Designing a minibinder for an RTX toxin-activating lysine-acyltransferase

The target was the RTX toxin-activating lysine-acyltransferase from Roseibium, with this sequence: MQKIDPALGATTTEVNSAIYETVGQIVSLLSHSPMHRHFPVSDVTDLILPPVLKGQYRLYKNEFGAAIALVYWGYFSDQARDKFLGCKDILSIDEWTSGSTVFVTDFIAPFGQAKSIVKDLKTNVFPNDVVYALRYEGVGKPRTSVSKFYGINAKNSA

The starting design was an 83-residue minibinder: MEELAREKIEELKELLKNPDYSEEEREYLRMGLEGLRNPDKYSNRDLRYAAAMLIEKYGNREAHKVMSEVAEVVRELKRERSQ

Modelled complex:
């Protein structure tokens, strides 16, 4: 069975059952997030599905198989990064793999696992990379800023 | 879409007349005004976050509804400018 390497459009029929299971798990997870539960369903198709179809995500599950967190990211060119940061939320599917910059566009951990997820990203997912991420500024200041972190093998020098 | 944006600006201004809203609620609604006037100022996620906080933290269903519609209008304005 061919799994999804989303070289886009090539295997949409074979993608359907696996993607439905993944989308179902993601939607269930979103419903437990105070912020994401109010987002339109179109955000699933426009913001989450493209990196998921490209395999650029990590879905965390507890011992019973229930989804407890999701991280997804792009590999951005300068142009895709600037488009994303210029407050234009919708990237084409090709823009999600347009370059070499690792950009975590969201992570969703409504049950409190954020620290362990960041550790997993630094240790296992991006050990050799500089990773950029959006960070909310906090309550009362619902703005995002860009932060960065280093995988455990990446130099922490500017 | 500009006509709908003008309508949402007036709806937000009307909401801001309510003396019972907290300063934080007012800041969220002002984000909506700024986004309608300059669609590139806030991401759609920023506006959706503000809308979510209006209902999750404050139980303000009326403001949440308007801000959710504002977020959608701003998204469409951004899309039109990307043509």
């Amino acid at each position: 069975m061919q799994k999804i390497d989303p070289a886009l459009g090539a295997t949409t029929t074979e993608v359907n059952s696996a993607i439905y299971e993944t989308v179902g798990q993601i939607v269930s997870l979103l419903s437990h997030s105070p912020m994401h539960r109010h987002f339109p369903v179109s955000d699933v198709t426009d913001l989450i599905l493209p990196p998921v179809l490209k395999g650029q995500y990590r879905l965390y599950k507890n011992e019973f198989g229930a989804a407890i967190a999701l991280v997804y990211w792009g590999y951005f060119s300068d142009q895709a990064r600037d488009k994303f940061l210029g407050c234009k939320d919708i990237l084409s599917i090709d823009e999600w793999t347009s370059g070499s910059t690792v950009f975590v566009t969201d992570f969703i951990a409504p049950f409190g696992q954020a620290k362990s997820i960041v550790k997993d990203l630094k240790t296992n997912v991006f050990p050799n990379d500089v990773v950029y991420a959006l960070r909310y500024e906090g309550v009362g200041k619902p703005r995002t800023s860009v932060s960065k972190f280093y995988g455990i093998n990446a130099k922490n020098s500017a | 879409m500009e006509e709908l944006a003008r309508e949402k600006i007036e709806e937000l201004k009307e909401l801001l007349k309510n003396p019972d809203y907290s300063e934080e609620e007012r800041e969220y609604l002002r984000m909506g005004l700024e986004g309608l006037r300059n669609p590139d100022k806030y991401s759609n996620r920023d506006l959706r976050y503000a809308a979510a906080m209006l209902i999750e933290k404050y139980g303000n269903r009326e403001a949440h509804k308007v801000m959710s519609e504002v977020a959608e209008v701003v998204r469409e304005l951004k899309r039109e400018r990307s043509q």

Every structure and binding effect described here was computed, and however plausible, none was measured.

Step 1. The R45E/R48T variant was predicted to bind far less avidly than the starting sequence, our working design at the outset. In the binder's third helix, R45 had formed a salt bridge with target D106 and a hydrogen bond with target Y72, while R48 lay against target F39 and P40. The variant found no reliable pose. Facing an aspartate with a glutamate probably hurt, although shortening residue 48 may have contributed too. We kept neither replacement.

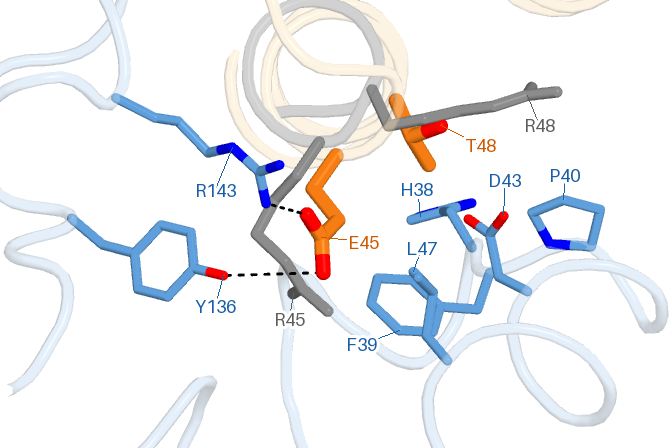
R45E/R48T near target F39, P40, D43 and Y136, with old side chains in gray, new ones in orange and target residues in blue. Throughout, dashed lines are the polar contacts of just the one model drawn; only those that persist from model to model count as bonds in the text.

Step 2. With E24N/A52L, the modelled interaction suffered badly. Binder E24, in the second helix, had no lasting contact with the target, but A52, in the third, sat against target M35 and H38. The variant could not be placed with confidence. An alanine can mark a spot where two surfaces come very close, so crowding by leucine was the likelier explanation, though it was not tested alone.

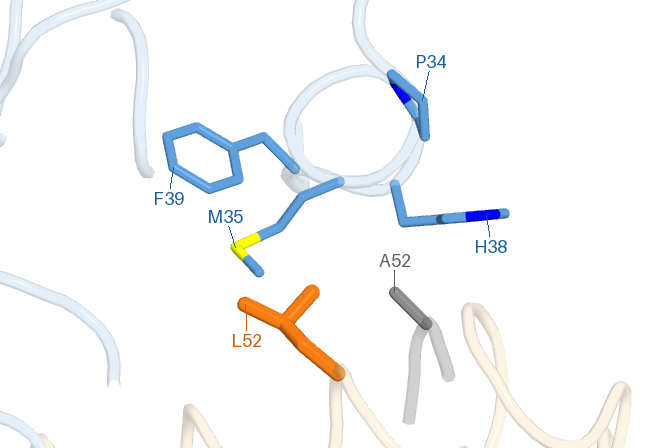
A52L beside target P34, M35, H38 and F39.

Step 3. The E24L/D40Y/K41A/R48L variant bound the target better in the prediction and became the working design. Binder L48 kept the arginine's contacts with target F39 and P40, a surface suited to a nonpolar side chain, and also reached target D43. In the binder's loop, Y40 rested on target K88, which the aspartate had only grazed; A41 stayed peripheral, and L24 had no steady partner. Meanwhile, binder R45 gained a salt bridge to target D43 and contact with L47, as binder R75 lost its bonds to target D43 and S42. No single replacement could claim the gain.

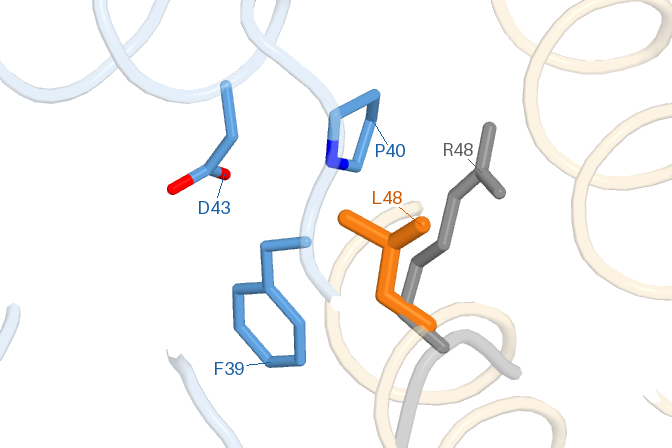
R48L beside target F39, P40 and D43.

Step 4. R45M/E56R/H64Q/E72K seemed to diminish predicted affinity sharply, and no dependable pose emerged. Methionine could not reproduce binder R45's salt bridges to target D43 and D106. Binder E56 had paired with target R37 and hydrogen-bonded to H38, so an arginine there would face a like charge. In the fourth helix, H64 had touched target H38, and E72 had hydrogen-bonded to target S42. Any of these changes might have been responsible.

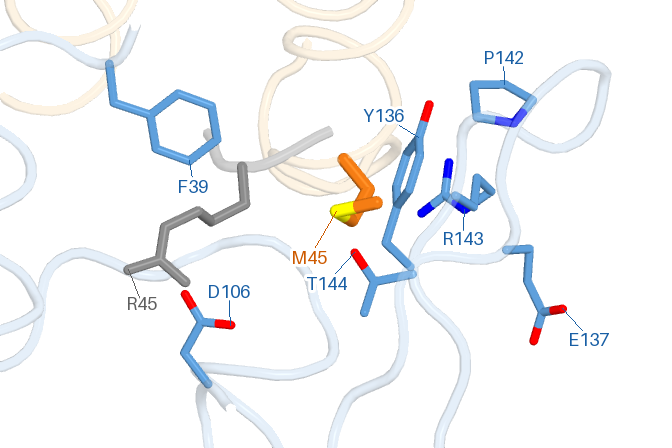
R45M near target F39, D106 and Y136, with the variant laid onto the earlier design's pose.

Step 5. The Y28D/D46S/M53K/E56I variant was expected to bind much less avidly than the working design. Binder D46 had hydrogen-bonded to target T144, including its backbone, and serine may have been too short to do so. Isoleucine at binder position 56 could not pair with target R37. Binder M53 had leaned on target M35, while Y28 merely brushed target G140. With the variant's placement uncertain, these effects could not be separated.

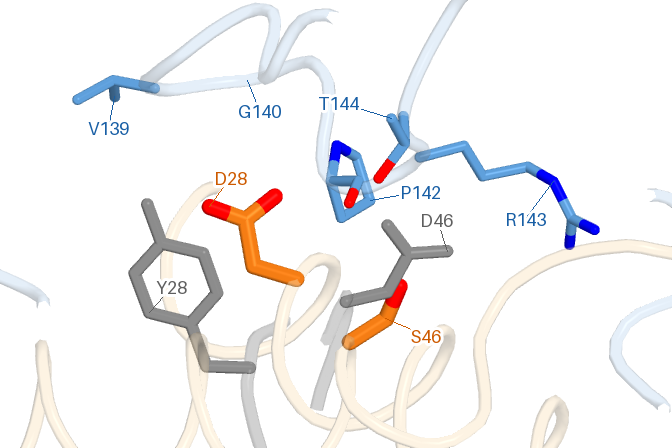
D46S and Y28D near target G140, P142, R143 and T144, with the variant laid onto the earlier design's pose.

Step 6. The computed interaction suffered heavily with N44R/R45F, which yielded no credible complex. Binder N44 had bonded to target D89 through its backbone, something arginine could in principle do as well. Phenylalanine at position 45, however, offered nothing to replace the salt bridges with target D43 and D106 or the hydrogen bond to Y72. That pocket apparently wanted a charged tip as well as packing, though the neighboring replacement clouded the inference.

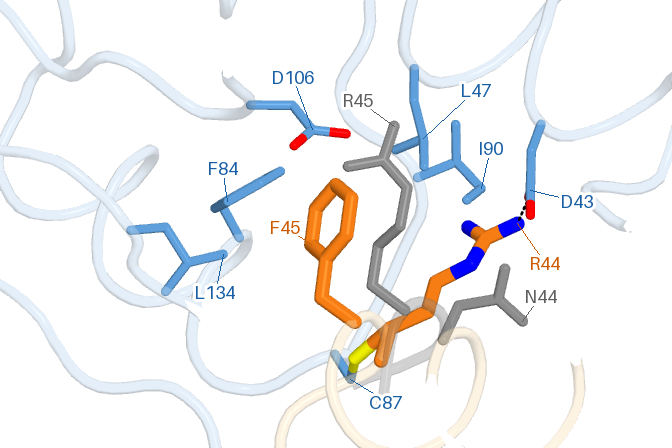
R45F and N44R near target D43, L47, I90 and D106.

Step 7. The A5S/S43G variant was predicted to bind far worse, and its pose was unresolved. Binder A5, in the first helix, had no regular partner on the target, and loop residue S43 only skimmed target C87, D89 and T144. The contacts did not explain this result. Perhaps glycine loosened the loop leading into the third helix.

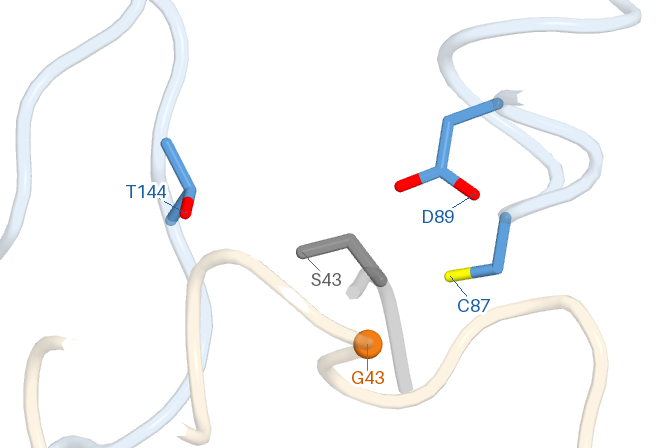
S43G near target C87, D89 and T144, with the variant laid onto the earlier design's pose.

Step 8. M53E seemed to enhance affinity in the calculation, and we carried it forward. The methionine, in the binder's third helix, had packed against target M35. Glutamate preserved that contact and added a hydrogen bond to target Y136. Since this replacement came alone, the gain belonged to it, plausibly because its carbon stem could still pack while its carboxylate accepted a bond from the tyrosine hydroxyl. That bond did not persist in later models, however, so the explanation remained tentative.

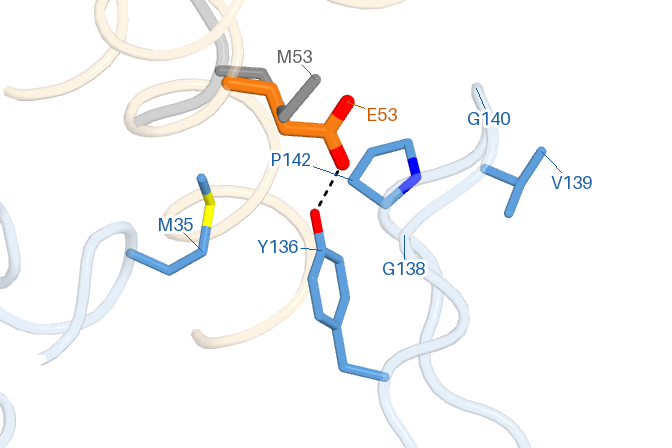
M53E near target M35, Y136 and P142.

Step 9. The D46E/R79L variant was predicted to bind more avidly than the working design, and it took over that role. Binder E46 retained the hydrogen bonds to target T144 and added a salt bridge to target R143, presumably helped by its extra methylene. In the fourth helix, L79 settled against target I90, a hydrophobic partner the arginine had scarcely reached. Binder E27 also came to rest on target K141. Both replacements made chemical sense, but their shares of the gain were unknown.

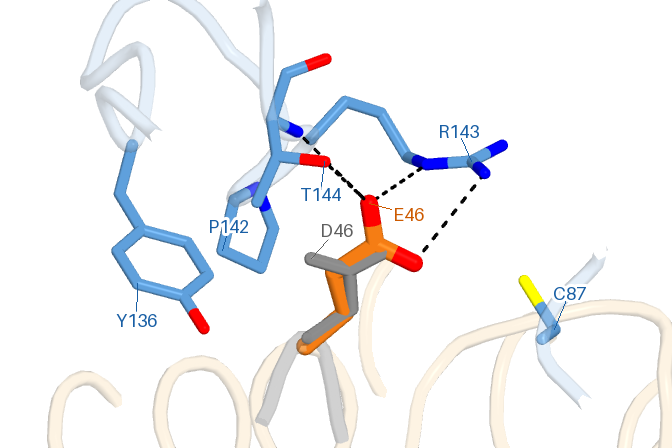
D46E near target P142, R143 and T144.

Step 10. With A52K alone, the predicted interaction suffered severely. The binder's alanine had nestled against target M35 and H38, and with lysine there was no longer a trustworthy pose. Here the loss could be pinned on one position. Together with the leucine in step 2, it suggested too little room for a long side chain, and burying a charge may have added to the cost.

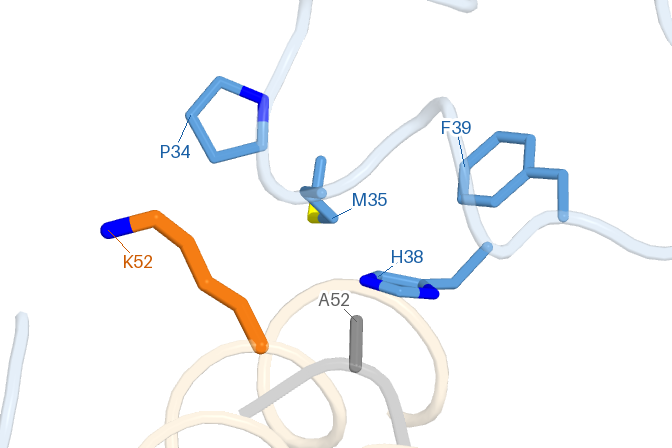
A52K beside target P34, M35, H38 and F39.

Step 11. The E56K/H64D variant bound much worse according to the model, with no convincing placement. Binder E56 had lain along target P34, M35 and H38, hydrogen-bonding to that histidine and forming a salt bridge with R37. Lysine would turn this attraction into repulsion, while H64D altered another binder contact with target H38. Arginine, isoleucine and lysine at position 56 had all accompanied large losses, which pointed toward a need for the acid, although each came with other replacements.

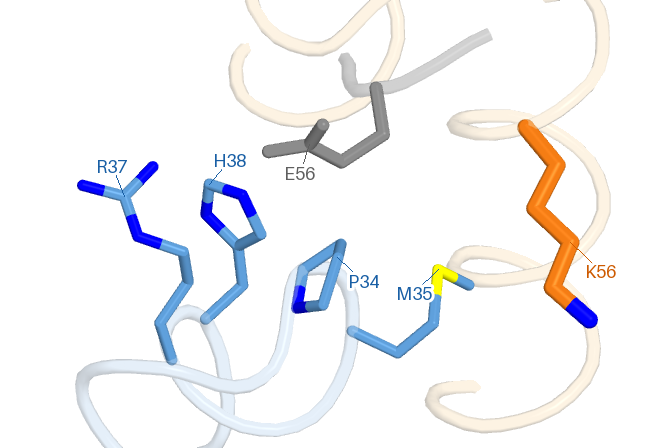
E56K near target P34, M35, R37 and H38, with the variant laid onto the earlier design's pose.

Step 12. A41I/N44L/I55V/L79W seemed to cut predicted affinity steeply, leaving the binding mode undefined. Binder A41 had been at the fringe of the interface, N44 had bonded through its backbone to target D89, I55 had touched target H38, and L79 had touched target I90. Valine might have fallen short of its partner, or tryptophan crowded its own. Asparagine can also stabilize the start of a helix in a way leucine cannot. No one cause stood out.

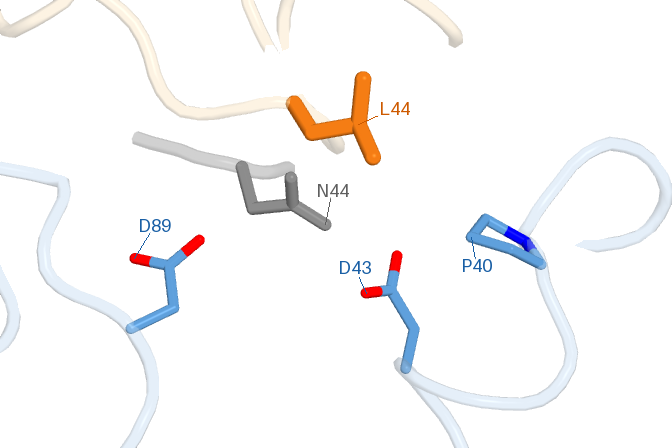
N44L near target P40, D43 and D89.

Step 13. The Y40E/E46D/L48G/E53M variant was expected to bind far less avidly than the working design, and its pose shifted. Binder G48 kept only a trace of contact with target F39, where leucine had covered F39, P40 and D43. Binder E40 lost the tyrosine's packing on target C87 and K88. The other replacements restored starting residues: D46 still bonded to target T144 but gave up the salt bridge to R143, and M53 no longer held target M35. Binder R45 gained a hydrogen bond to target Y136, which evidently did not compensate.

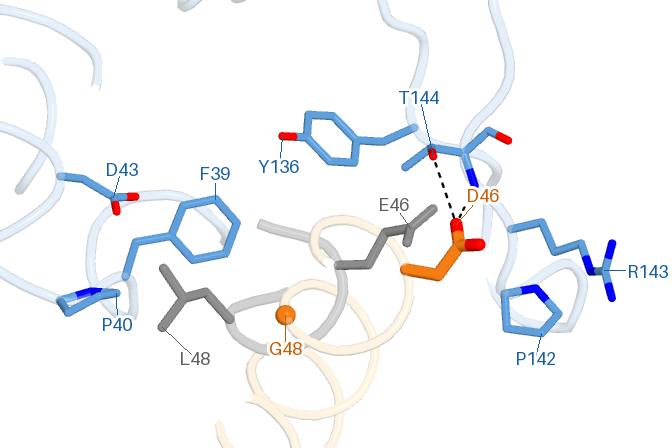
E46D and L48G near target F39, P40, D43, R143 and T144.

Step 14. The modelled interaction was essentially unaffected by A41I, and we retained the alanine. Either side chain in this binder loop only grazed target C87 and R143, so the extra bulk found little to do. Binder R45 lost its packing on target D43 without apparent cost. This result also suggested that the loss in step 12 came mainly from the other replacements.

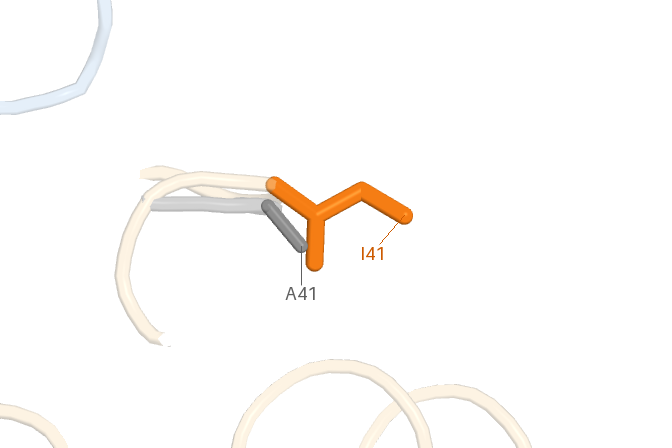
A41I, with no target residue close enough to be drawn.

Step 15. The S43A/E46Q variant was predicted to bind far worse and did not settle into a clear pose. Glutamine has nearly the shape of binder E46 and can form hydrogen bonds, but it lacks the charge for a salt bridge with target R143. Yet binder S43, despite only glancing contacts with target C87 and D89, had now been replaced in two variants that fared poorly. A structural role for that serine was therefore another possible explanation.

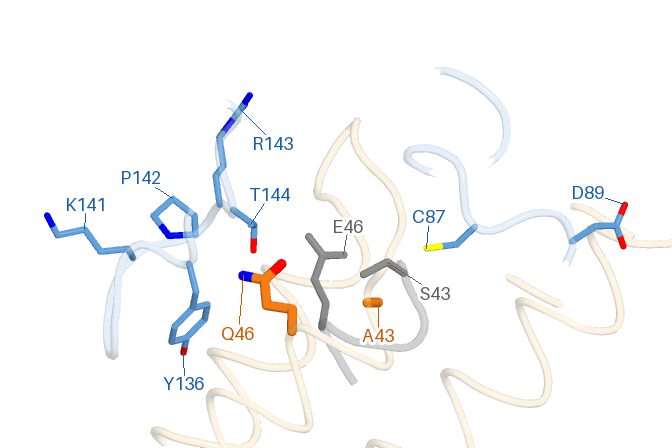
E46Q and S43A near target C87, D89, R143 and T144.

Step 16. Y28R/A41L/L48E/Y49F seemed to diminish computed affinity greatly. Binder E48 still lay on target F39 and P40, but brought a negative charge close to target D43. Binder F49 kept the packing on target M35, F39 and Y136, while losing the tyrosine's hydrogen bond to H36 and contact with P142. Binder R28 traded packing on target P142 for a bond to the backbone of G140, and L41 remained marginal. Repulsion and the missing hydroxyl were both reasonable suspects.

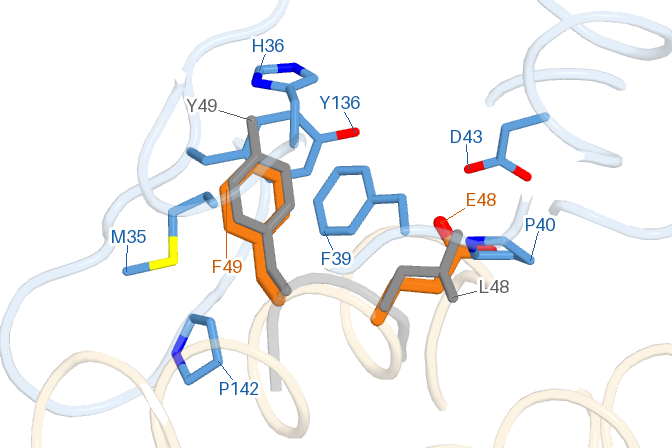
Y49F and L48E near target M35, H36, F39, P40, D43 and Y136.

Step 17. The A52V variant was predicted to bind much less avidly than the working design. Valine kept the contacts with target M35 and H38 and even reached F39. Elsewhere, though, binder R45 and L48 stopped packing on target D43, and binder E27 lost its salt bridge to target K141. Even this modest enlargement may have wedged the surfaces apart, consistent with leucine and lysine at the same position. An added contact did not guarantee a better fit.

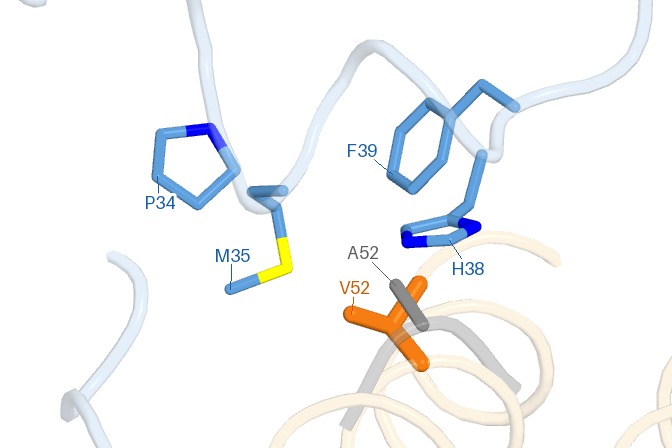
A52V beside target P34, M35, H38 and F39.

Step 18. With Y49W/K78P, the predicted interaction suffered greatly, and the binder shifted on the target. Tryptophan kept the tyrosine's packing partners but, like phenylalanine, lacked its hydrogen bond to target H36. Binder K78 had bonded to the backbone of target C87 and paired with D89; proline did neither and may have distorted the fourth helix. Binder Y40, N44 and R45 also lost their respective contacts with target K88, D89 and Y72. Either replacement could have caused the movement.

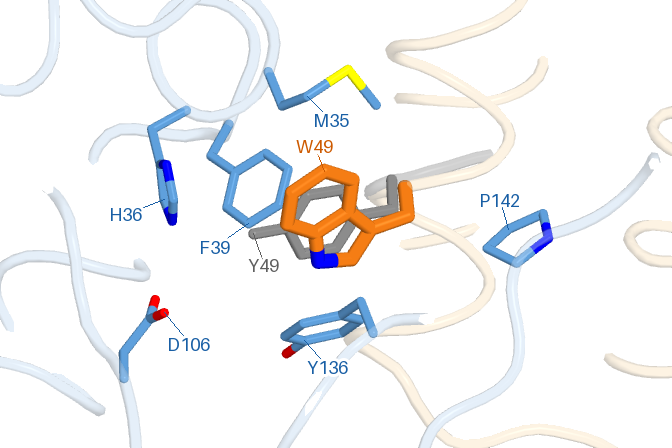
Y49W near target M35, H36, F39, Y136 and P142.

The best design overall came from step 9 and carried E24L/D40Y/K41A/D46E/R48L/M53E/R79L. It had a confidently modelled interface and was predicted to bind far better than the starting design.

Its sequence was: MEELAREKIEELKELLKNPDYSELEREYLRMGLEGLRNPYAYSNRELLYAAAELIEKYGNREAHKVMSEVAEVVRELKLERSQ

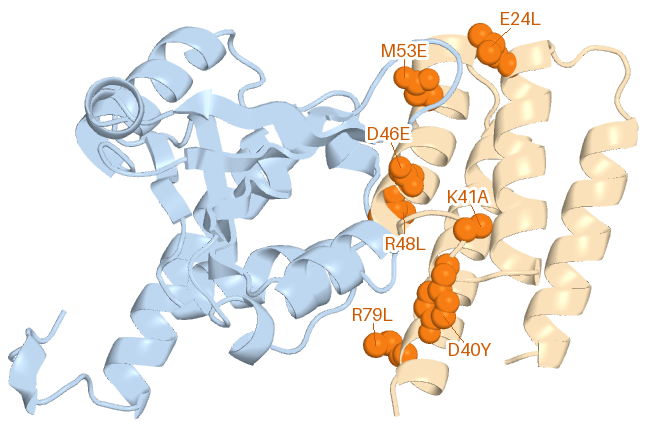
The whole final complex, with the target in pale blue, the binder in pale orange and the side chains that differ from the start as orange spheres.

What, then, did this target want? The predictions favored an interface carried by the binder's third helix, with charged side chains meeting their opposites: R45 against target D43 and D106, E46 against target R143 and T144, and E56 against target R37 and H38. Between them, they favored a nonpolar L48 on target F39 and P40, a tyrosine at 49 that could both pack and bond to target H36, a small alanine at 52 against target M35 and H38, and glutamate at 53. Around the edges, binder Y40 and K78 engaged the target's C87 to D89 loop, L79 covered target I90, and the second helix lay along target G140 to P142.

The clearest thing to avoid was any enlargement of binder A52. With less certainty, because those replacements came in groups, the predictions also disfavored removing or reversing the charges at binder positions 45, 46 and 56, putting an acid or glycine at 48, losing the hydroxyl at 49, disturbing S43, and placing proline in the fourth helix.